The starting design is an 88-residue minibinder that lays two helices against ribosomal silencing factor RsfS from a Chloroflexota bacterium.

Target sequence: MNTETELKEDSGLQSANLAYEIADDIQAENIARFNISTDCFYTDFAVIMTSQSSTHSRAICEQIESTLKSKGTKLHHKEGDHKSGWILLDYHDLVIHIFDKEARDFYEIEHVWPNRIQIGPITL

Starting binder sequence: SKKEELRKEAKEFLKEVGEAFILIRKVKGEKKNELKAKLQVLFKELISLMLAVESKEWEKNYKKLKKEIKEARKKIKELIKEMKKELQ

Folding the sequences together gives this model.
Amino acid sequence: MNTETELKEDSGLQSANLAYEIADDIQAENIARFNISTDCFYTDFAVIMTSQSSTHSRAICEQIESTLKSKGTKLHHKEGDHKSGWILLDYHDLVIHIFDKEARDFYEIEHVWPNRIQIGPITL
Amino acid sequence: SKKEELRKEAKEFLKEVGEAFILIRKVKGEKKNELKAKLQVLFKELISLMLAVESKEWEKNYKKLKKEIKEARKKIKELIKEMKKELQ
Repeated sequence: MNTETELKEDSGLQSANLAYEIADDIQAENIARFNISTDCFYTDFAVIMTSQSSTHSRAICEQIESTLKSKGTKLHHKEGDHKSGWILLDYHDLVIHIFDKEARDFYEIEHVWPNRIQIGPITL
Repeated sequence: SKKEELRKEAKEFLKEVGEAFILIRKVKGEKKNELKAKLQVLFKELISLMLAVESKEWEKNYKKLKKEIKEARKKIKELIKEMKKELQ
């Protein structure tokens, strides 16, 4: 009982932390995790990162998708692609944004959530 | 350039959605859920439009994207007005 409840309550956060670790291992930059549940009513967490190239974006995306799938976390929706400089992965209680640097700097997407709560440090 | 024009319009839409996220927290009462639902629809539209502006096919879709961003910005501005009215 407690184990199932704890797993469900933590699943979005666990997936966010895992995506953060995967992205860091493959050297994505400026990886940030936020609790956005105060602002966003259909998801709880955002992970935002910067890729170094379109090939790097694809590698990050594929590794995150593969690892989360192996843990039983199913992708709900995917938009964009590595060639456009922006990929969105929607896992219901988690959304992941993979940007190239130019698009990351231009949009500053995290500012759309004024009450976001940063989870842990942002990587370099 | 045309792409920079689209990107600026999308960025302004992004800022307006952020303002709405600030306001909706302050809304109390029975209309809050209706306004939240409208905001979430516009947020999904914002993300989709920004992704389209950044896609390789942006130029093929320039006139469509320009019109859609303009229309979406009108909707978010109207929604912000509704939210502010509920705060009075």

The binder's first helix follows the target from Glu102 to Asn115, passing over Phe106, Val112 and Pro114. Its second helix runs from the target loop holding Phe41 and Tyr42 to target Trp86 and Tyr107. All structures and effects on binding described here come from computation, and none is measured in an experiment.

## Trial 1: Phe21Leu

Phe21Leu, in the first helix, is predicted to impair binding greatly. Leucine touches the same target residues as phenylalanine, Asp39, Val112 and Pro114, so the contacts alone do not explain the loss. The broad aromatic ring may cover this patch more fully.

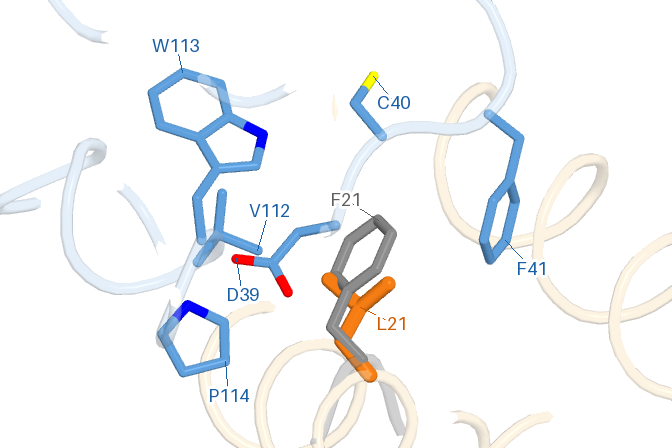
Phe21Leu, with the old side chain gray, the new one orange and target residues, including Asp39, Val112 and Pro114, blue. Throughout, dashed lines are the polar contacts of just the one model drawn; the description keeps to bonds found in a majority of the models.

## Trial 2: Arg25Lys and Leu51Thr

With Arg25Lys and Leu51Thr, predicted affinity falls. Binder Arg25 rests against target Thr38 and hydrogen-bonds to Asn115, whereas lysine only grazes them. On the second helix, threonine keeps leucine's contacts with target Glu79 and Trp86 but offers less nonpolar surface. Either mutation could be responsible.

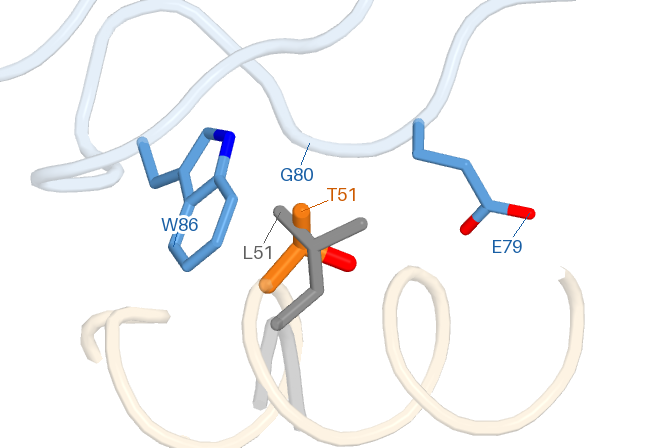
Leu51Thr beside target Glu79, Gly80 and Trp86.

## Trial 3: Gly18Met and Ile47His

The variant carrying Gly18Met and Ile47His is predicted to bind far worse. Binder Gly18 lightly touches target Val112 and Pro114, and binder Ile47 brushes target Leu88 and Ile109. The variant cannot be placed reliably, so crowding by methionine and a polar histidine among nonpolar neighbors remain only possible causes.

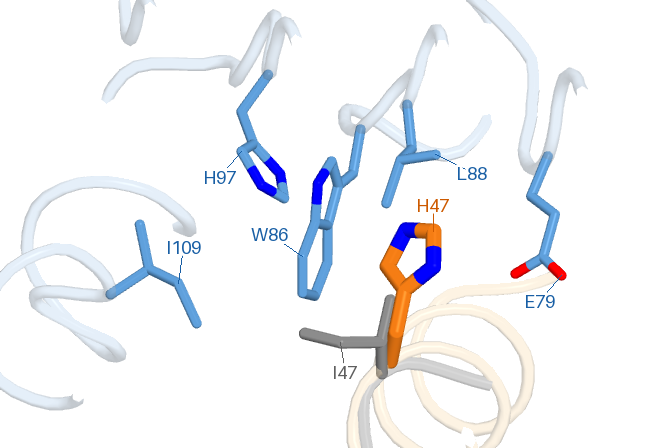
Ile47His, overlaid on the earlier design's pose, near target Trp86, Leu88 and Ile109.

## Trial 4: Gly18Ser

Gly18Ser is predicted to improve binding. Where glycine makes little contact, serine hydrogen-bonds to the backbone of target His111 and sits against Val112. Its small hydroxyl-bearing side chain probably fills a gap while reaching a polar partner. Elsewhere, binder Lys11 gains a salt bridge to target Glu108, and binder Leu14 loses contact with target Tyr107. This becomes the best design so far, and Ser18 is carried forward.

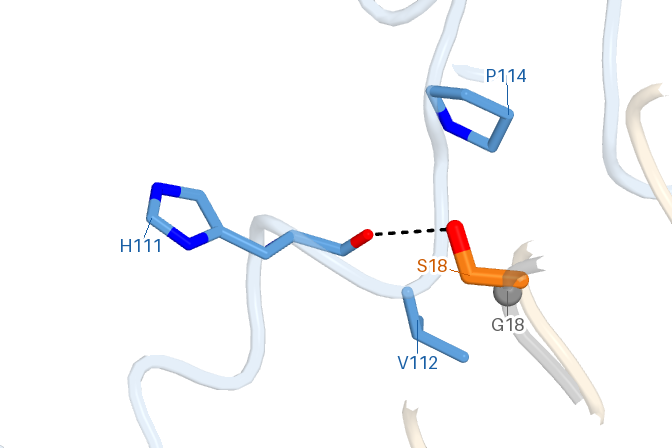
Gly18Ser beside target His111, Val112 and Pro114.

## Trial 5: Ala37Glu

Ala37Glu leaves predicted affinity essentially unchanged. Neither side chain at this second-helix position makes lasting contact with the target, which probably explains why the added charge matters so little. The mutation is not kept.

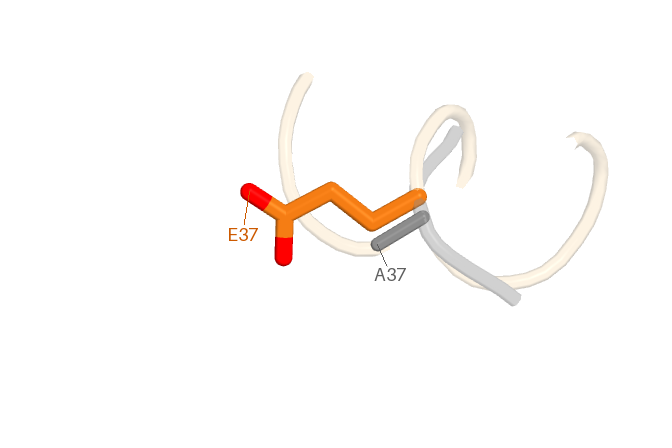
Ala37Glu, with no target residue close enough to be drawn.

## Trial 6: Glu54Lys

Predicted affinity falls sharply with Glu54Lys. At the end of the second helix, Glu54 lies against target Tyr107 and hydrogen-bonds to it, but also sits near the negative target Glu102. Reversing the charge might seem helpful, yet the lysine variant has no dependable modelled position. The link to Tyr107 may matter more than the repulsion.

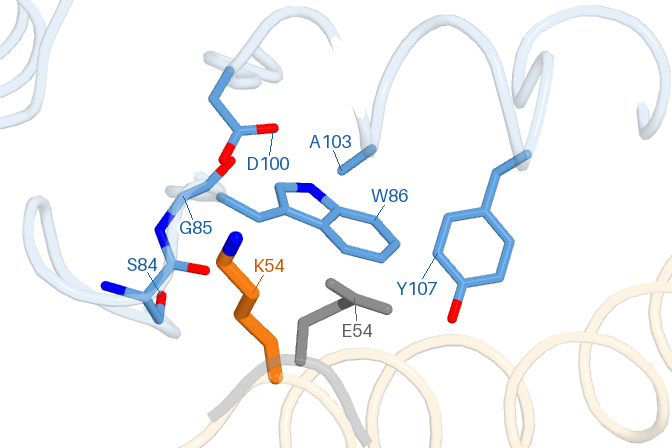
Glu54Lys, overlaid on the earlier design's pose, near target Trp86, Ala103 and Tyr107.

## Trial 7: Leu39Phe and Glu54Gln

Together, Leu39Phe and Glu54Gln are predicted to impair binding. Phenylalanine reaches target Phe41, where leucine has no stable contact. Glutamine keeps the hydrogen bond to target Tyr107, adds one to the backbone of Ser84 and removes the repulsion. Binder Arg25 loses contact with target Thr38, but these mostly favorable-looking changes do not explain the result.

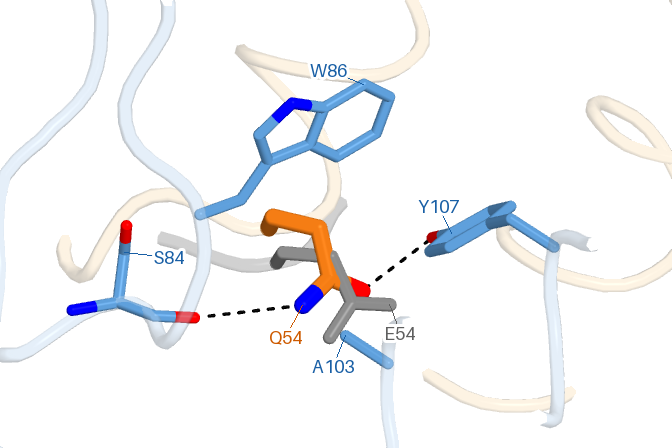
Glu54Gln beside target Ser84, Trp86 and Tyr107.

## Trial 8: Glu54Asp

The Glu54Asp variant is predicted to bind much worse. Aspartate still touches and hydrogen-bonds to target Tyr107, but binder Lys11 loses its salt bridge to target Glu108, and binder Arg25 leaves target Thr38. Holding the tyrosine with a shorter side chain may shift the whole binder.

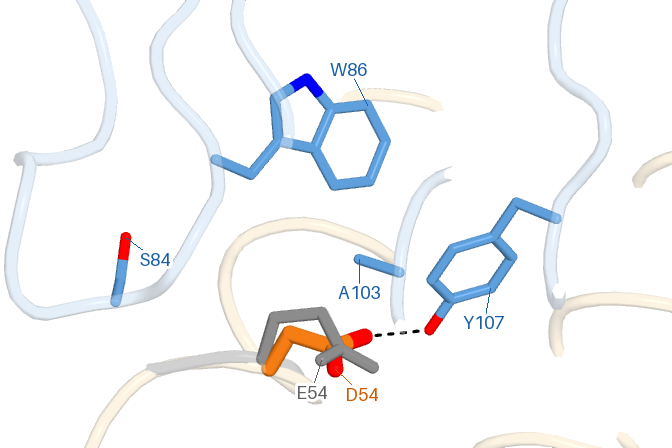
Glu54Asp beside target Ser84, Ala103 and Tyr107.

## Trial 9: Glu54Leu

Glu54Leu is predicted to impair binding severely. Leucine cannot make glutamate's hydrogen bond to target Tyr107, and no trustworthy arrangement of the complex emerges. Taken with lysine, glutamine and aspartate, this suggests that the site prefers a hydrogen-bond acceptor of glutamate's length.

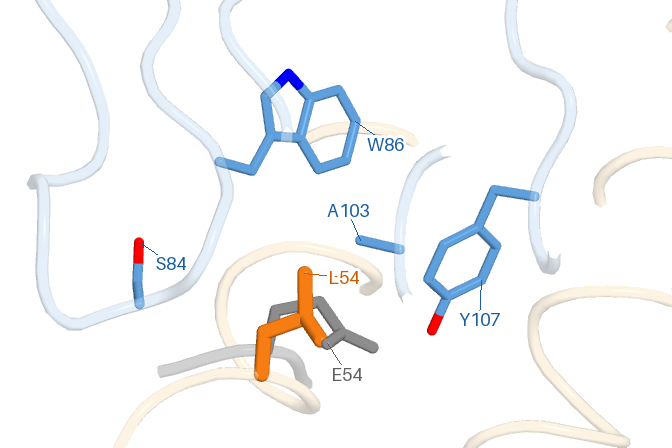
Glu54Leu with target Trp86, Ala103 and Tyr107.

## Trial 10: Gln40Tyr and Leu46Tyr

With Gln40Tyr and Leu46Tyr in the second helix, predicted affinity falls steeply. Tyr40 adds target Phe41 to glutamine's contact with Tyr42, and Tyr46 meets target Ile109, whereas leucine only skims Val112. However, binder Lys11 loses its salt bridge and binder Lys44 parts from target Tyr42. One or both larger rings may disturb the surrounding fit.

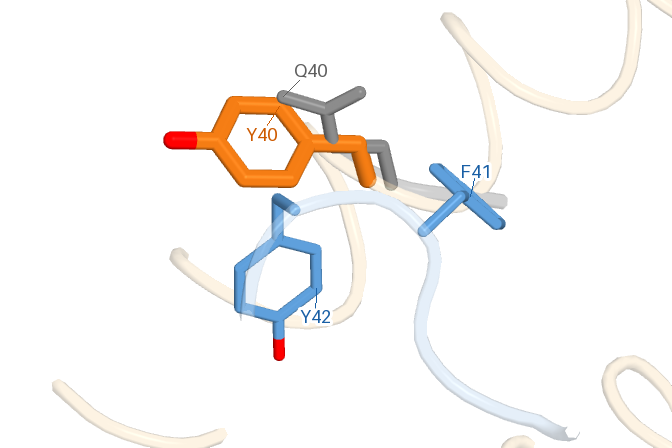
Gln40Tyr beside target Phe41 and Tyr42.

## Trial 11: Glu54Lys and Ser55Glu

Combining Glu54Lys with Ser55Glu gives a design predicted to bind far worse. Binder Ser55, in the loop after the second helix, only brushes target Ser84. As with Glu54Lys alone, the binder's placement is uncertain, and a neighboring glutamate apparently cannot stand in for the one that holds target Tyr107.

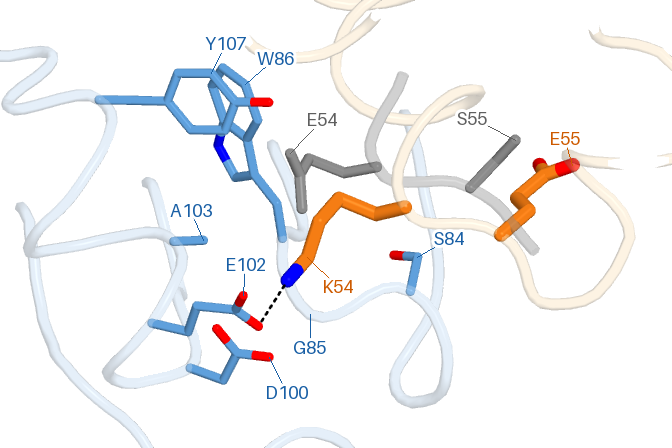
Glu54Lys and Ser55Glu, overlaid on the earlier design's pose, near target Ser84, Glu102 and Tyr107.

## Trial 12: Ser18Gln and Leu51Tyr

Ser18Gln with Leu51Tyr is predicted to impair binding greatly. Glutamine preserves serine's interactions with target His111 and Val112 and lies more fully against the histidine. Tyrosine retains leucine's contacts with target Glu79 and Trp86 and adds a hydrogen bond to the backbone of Gly80. These gains leave the loss unexplained, a reminder that more contacts need not mean a better fit.

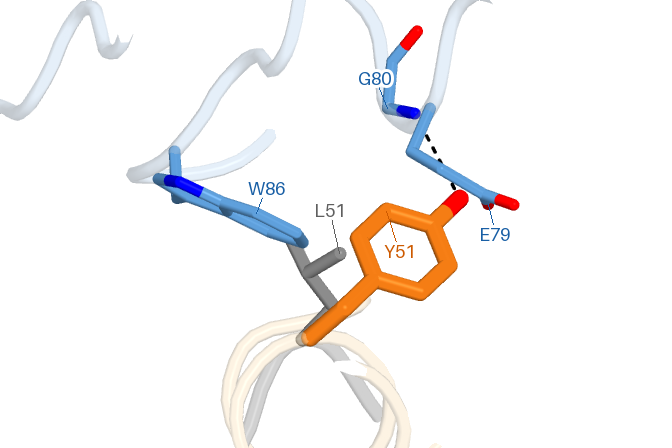
Leu51Tyr beside target Glu79, Gly80 and Trp86.

## Trial 13: Met50Gln

Met50Gln brings a large fall in predicted affinity. From the second helix, methionine nestles against the rings of target Trp86 and Tyr107, while the glutamine variant cannot be positioned with confidence. Although similar in length, a polar amide probably suits this aromatic surface less well than a nonpolar thioether.

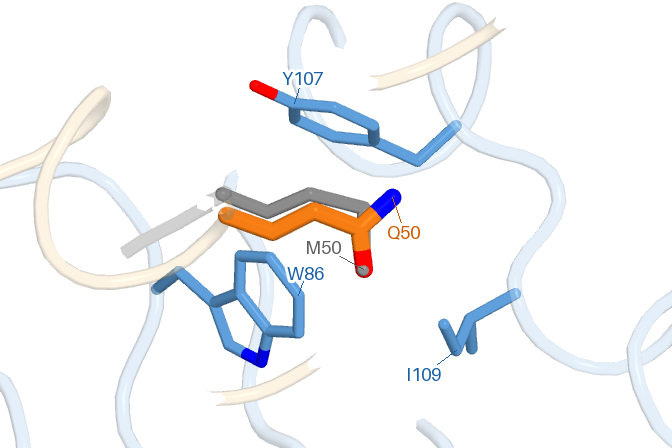
Met50Gln with target Trp86, Tyr107 and Ile109.

## Trial 14: Leu51Tyr

With Leu51Tyr alone, the design is predicted to bind far worse. Tyrosine stays against target Trp86 but trades Glu79 for Gly80, perhaps because its rigid ring fits poorly in leucine's place. This mutation is enough for a large loss, so the separate effect of Ser18Gln in trial 12 remains unknown.

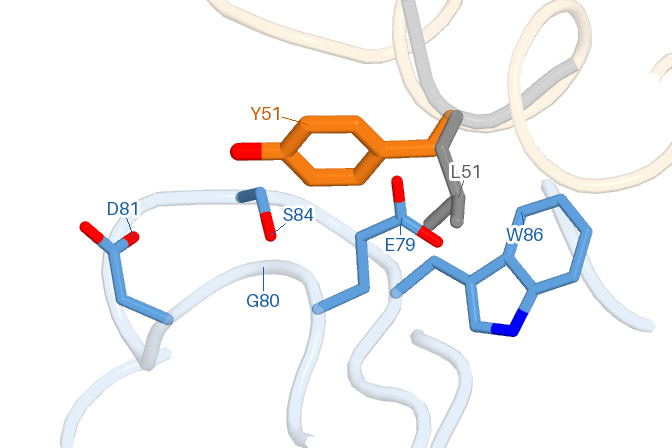
Leu51Tyr among target Glu79, Gly80, Ser84 and Trp86.

## Trial 15: Phe43Tyr and Ile47Met

Predicted affinity rises sharply with Phe43Tyr and Ile47Met, both in the middle of the second helix. Tyrosine keeps phenylalanine's contacts with target Val112 and Trp113, exchanges Tyr42 for Cys40 and adds a hydrogen bond to Trp113. Methionine settles against target Ile109 and Val112, whereas isoleucine scarcely reaches the target. Binder Gln40 also gains a hydrogen bond to the backbone of target Phe41, and binder Lys44 swaps target Tyr42 for a salt bridge to Asp90.

The added hydroxyl and the longer, flexible side chain plausibly complete this largely nonpolar site, though their contributions cannot be separated. Both join Ser18 in the best design so far.

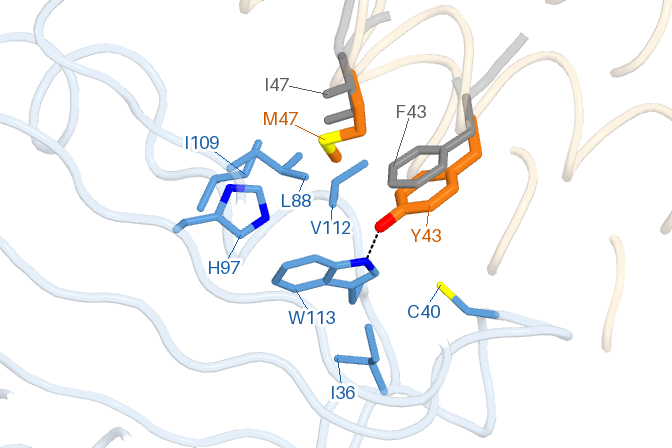
Phe43Tyr and Ile47Met among target Cys40, Ile109, Val112 and Trp113.

## Trial 16: Leu51Asn

Leu51Asn is predicted to impair binding. Leucine now lies against target Glu79, Trp86 and Leu88. Asparagine keeps Glu79 but replaces the other packing with hydrogen bonds to the backbone of target Gly80 and Trp86. These probably fail to repay the lost nonpolar contact, since polar groups must give up water to form them.

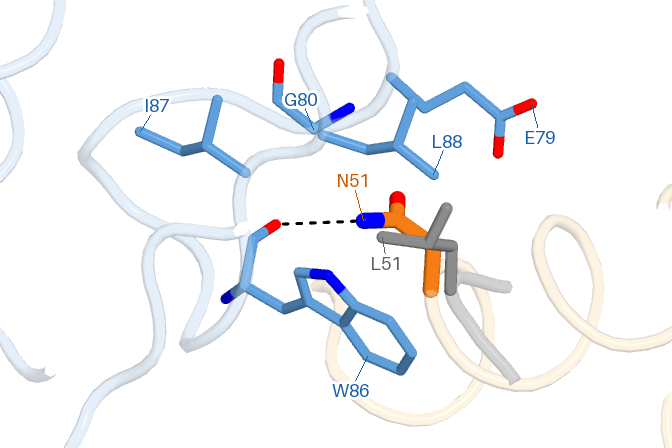
Leu51Asn beside target Glu79, Gly80, Trp86 and Leu88.

## Trial 17: Phe21Tyr and Leu51His

The design with Phe21Tyr and Leu51His is predicted to bind worse. Tyrosine adds target Phe41 to the existing contacts with Asp39 and Pro114, while histidine keeps target Glu79 and Trp86 but misses Leu88. The hydrogen bond from binder Gln40 and the salt bridge from binder Lys44 also disappear. Poorer packing at position 51 would fit earlier trials, but neither mutation is tested alone.

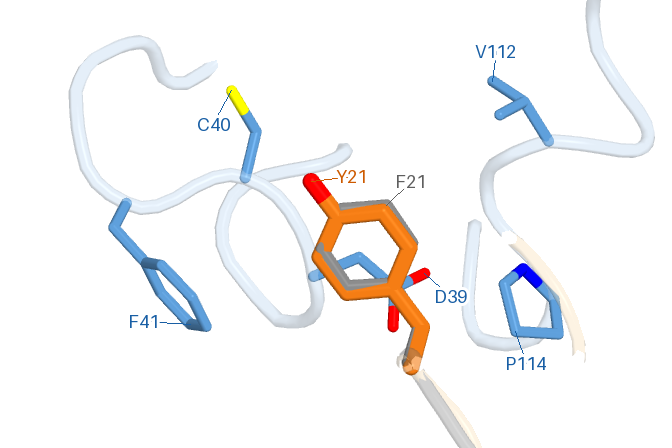
Phe21Tyr beside target Asp39, Phe41 and Pro114.

## The resulting design

The best design overall carries Gly18Ser, Phe43Tyr and Ile47Met, and is predicted to bind far better than the start, with a confidently modelled interface.

Final binder sequence: SKKEELRKEAKEFLKEVSEAFILIRKVKGEKKNELKAKLQVLYKELMSLMLAVESKEWEKNYKKLKKEIKEARKKIKELIKEMKKELQ

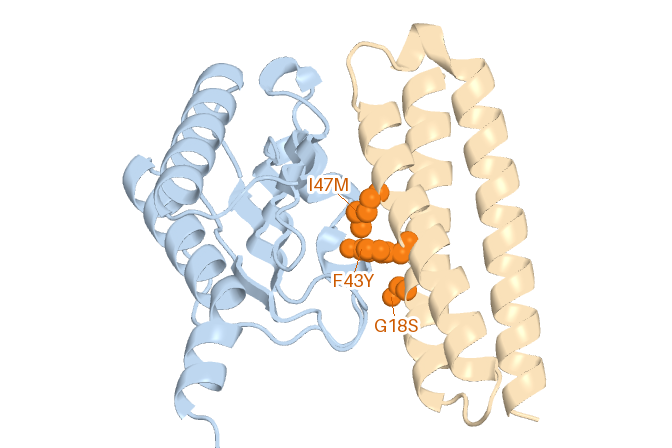
The final complex, with the target pale blue, the binder pale orange and the side chains of Gly18Ser, Phe43Tyr and Ile47Met as orange spheres.

The predictions favor a binder that covers the target's nonpolar surface around Trp86, Tyr107, Ile109, Val112 and Pro114 while supplying well-placed hydrogen bonds. On the first helix, that means a small polar serine at 18 for the backbone of target His111 and an aromatic phenylalanine at 21. On the second, it means tyrosine at 43 together with methionine at 47, nonpolar methionine at 50, leucine at 51, and glutamate at 54 to reach target Tyr107. Binder Arg7, Lys11 and Lys44 add salt bridges, though no trial tests them directly.

The predictions disfavor shrinking binder position 21 to leucine, putting a polar amide at 50, placing polar or aromatic side chains at 51, and shortening Glu54 or making it positive or nonpolar, even to relieve an apparent charge repulsion.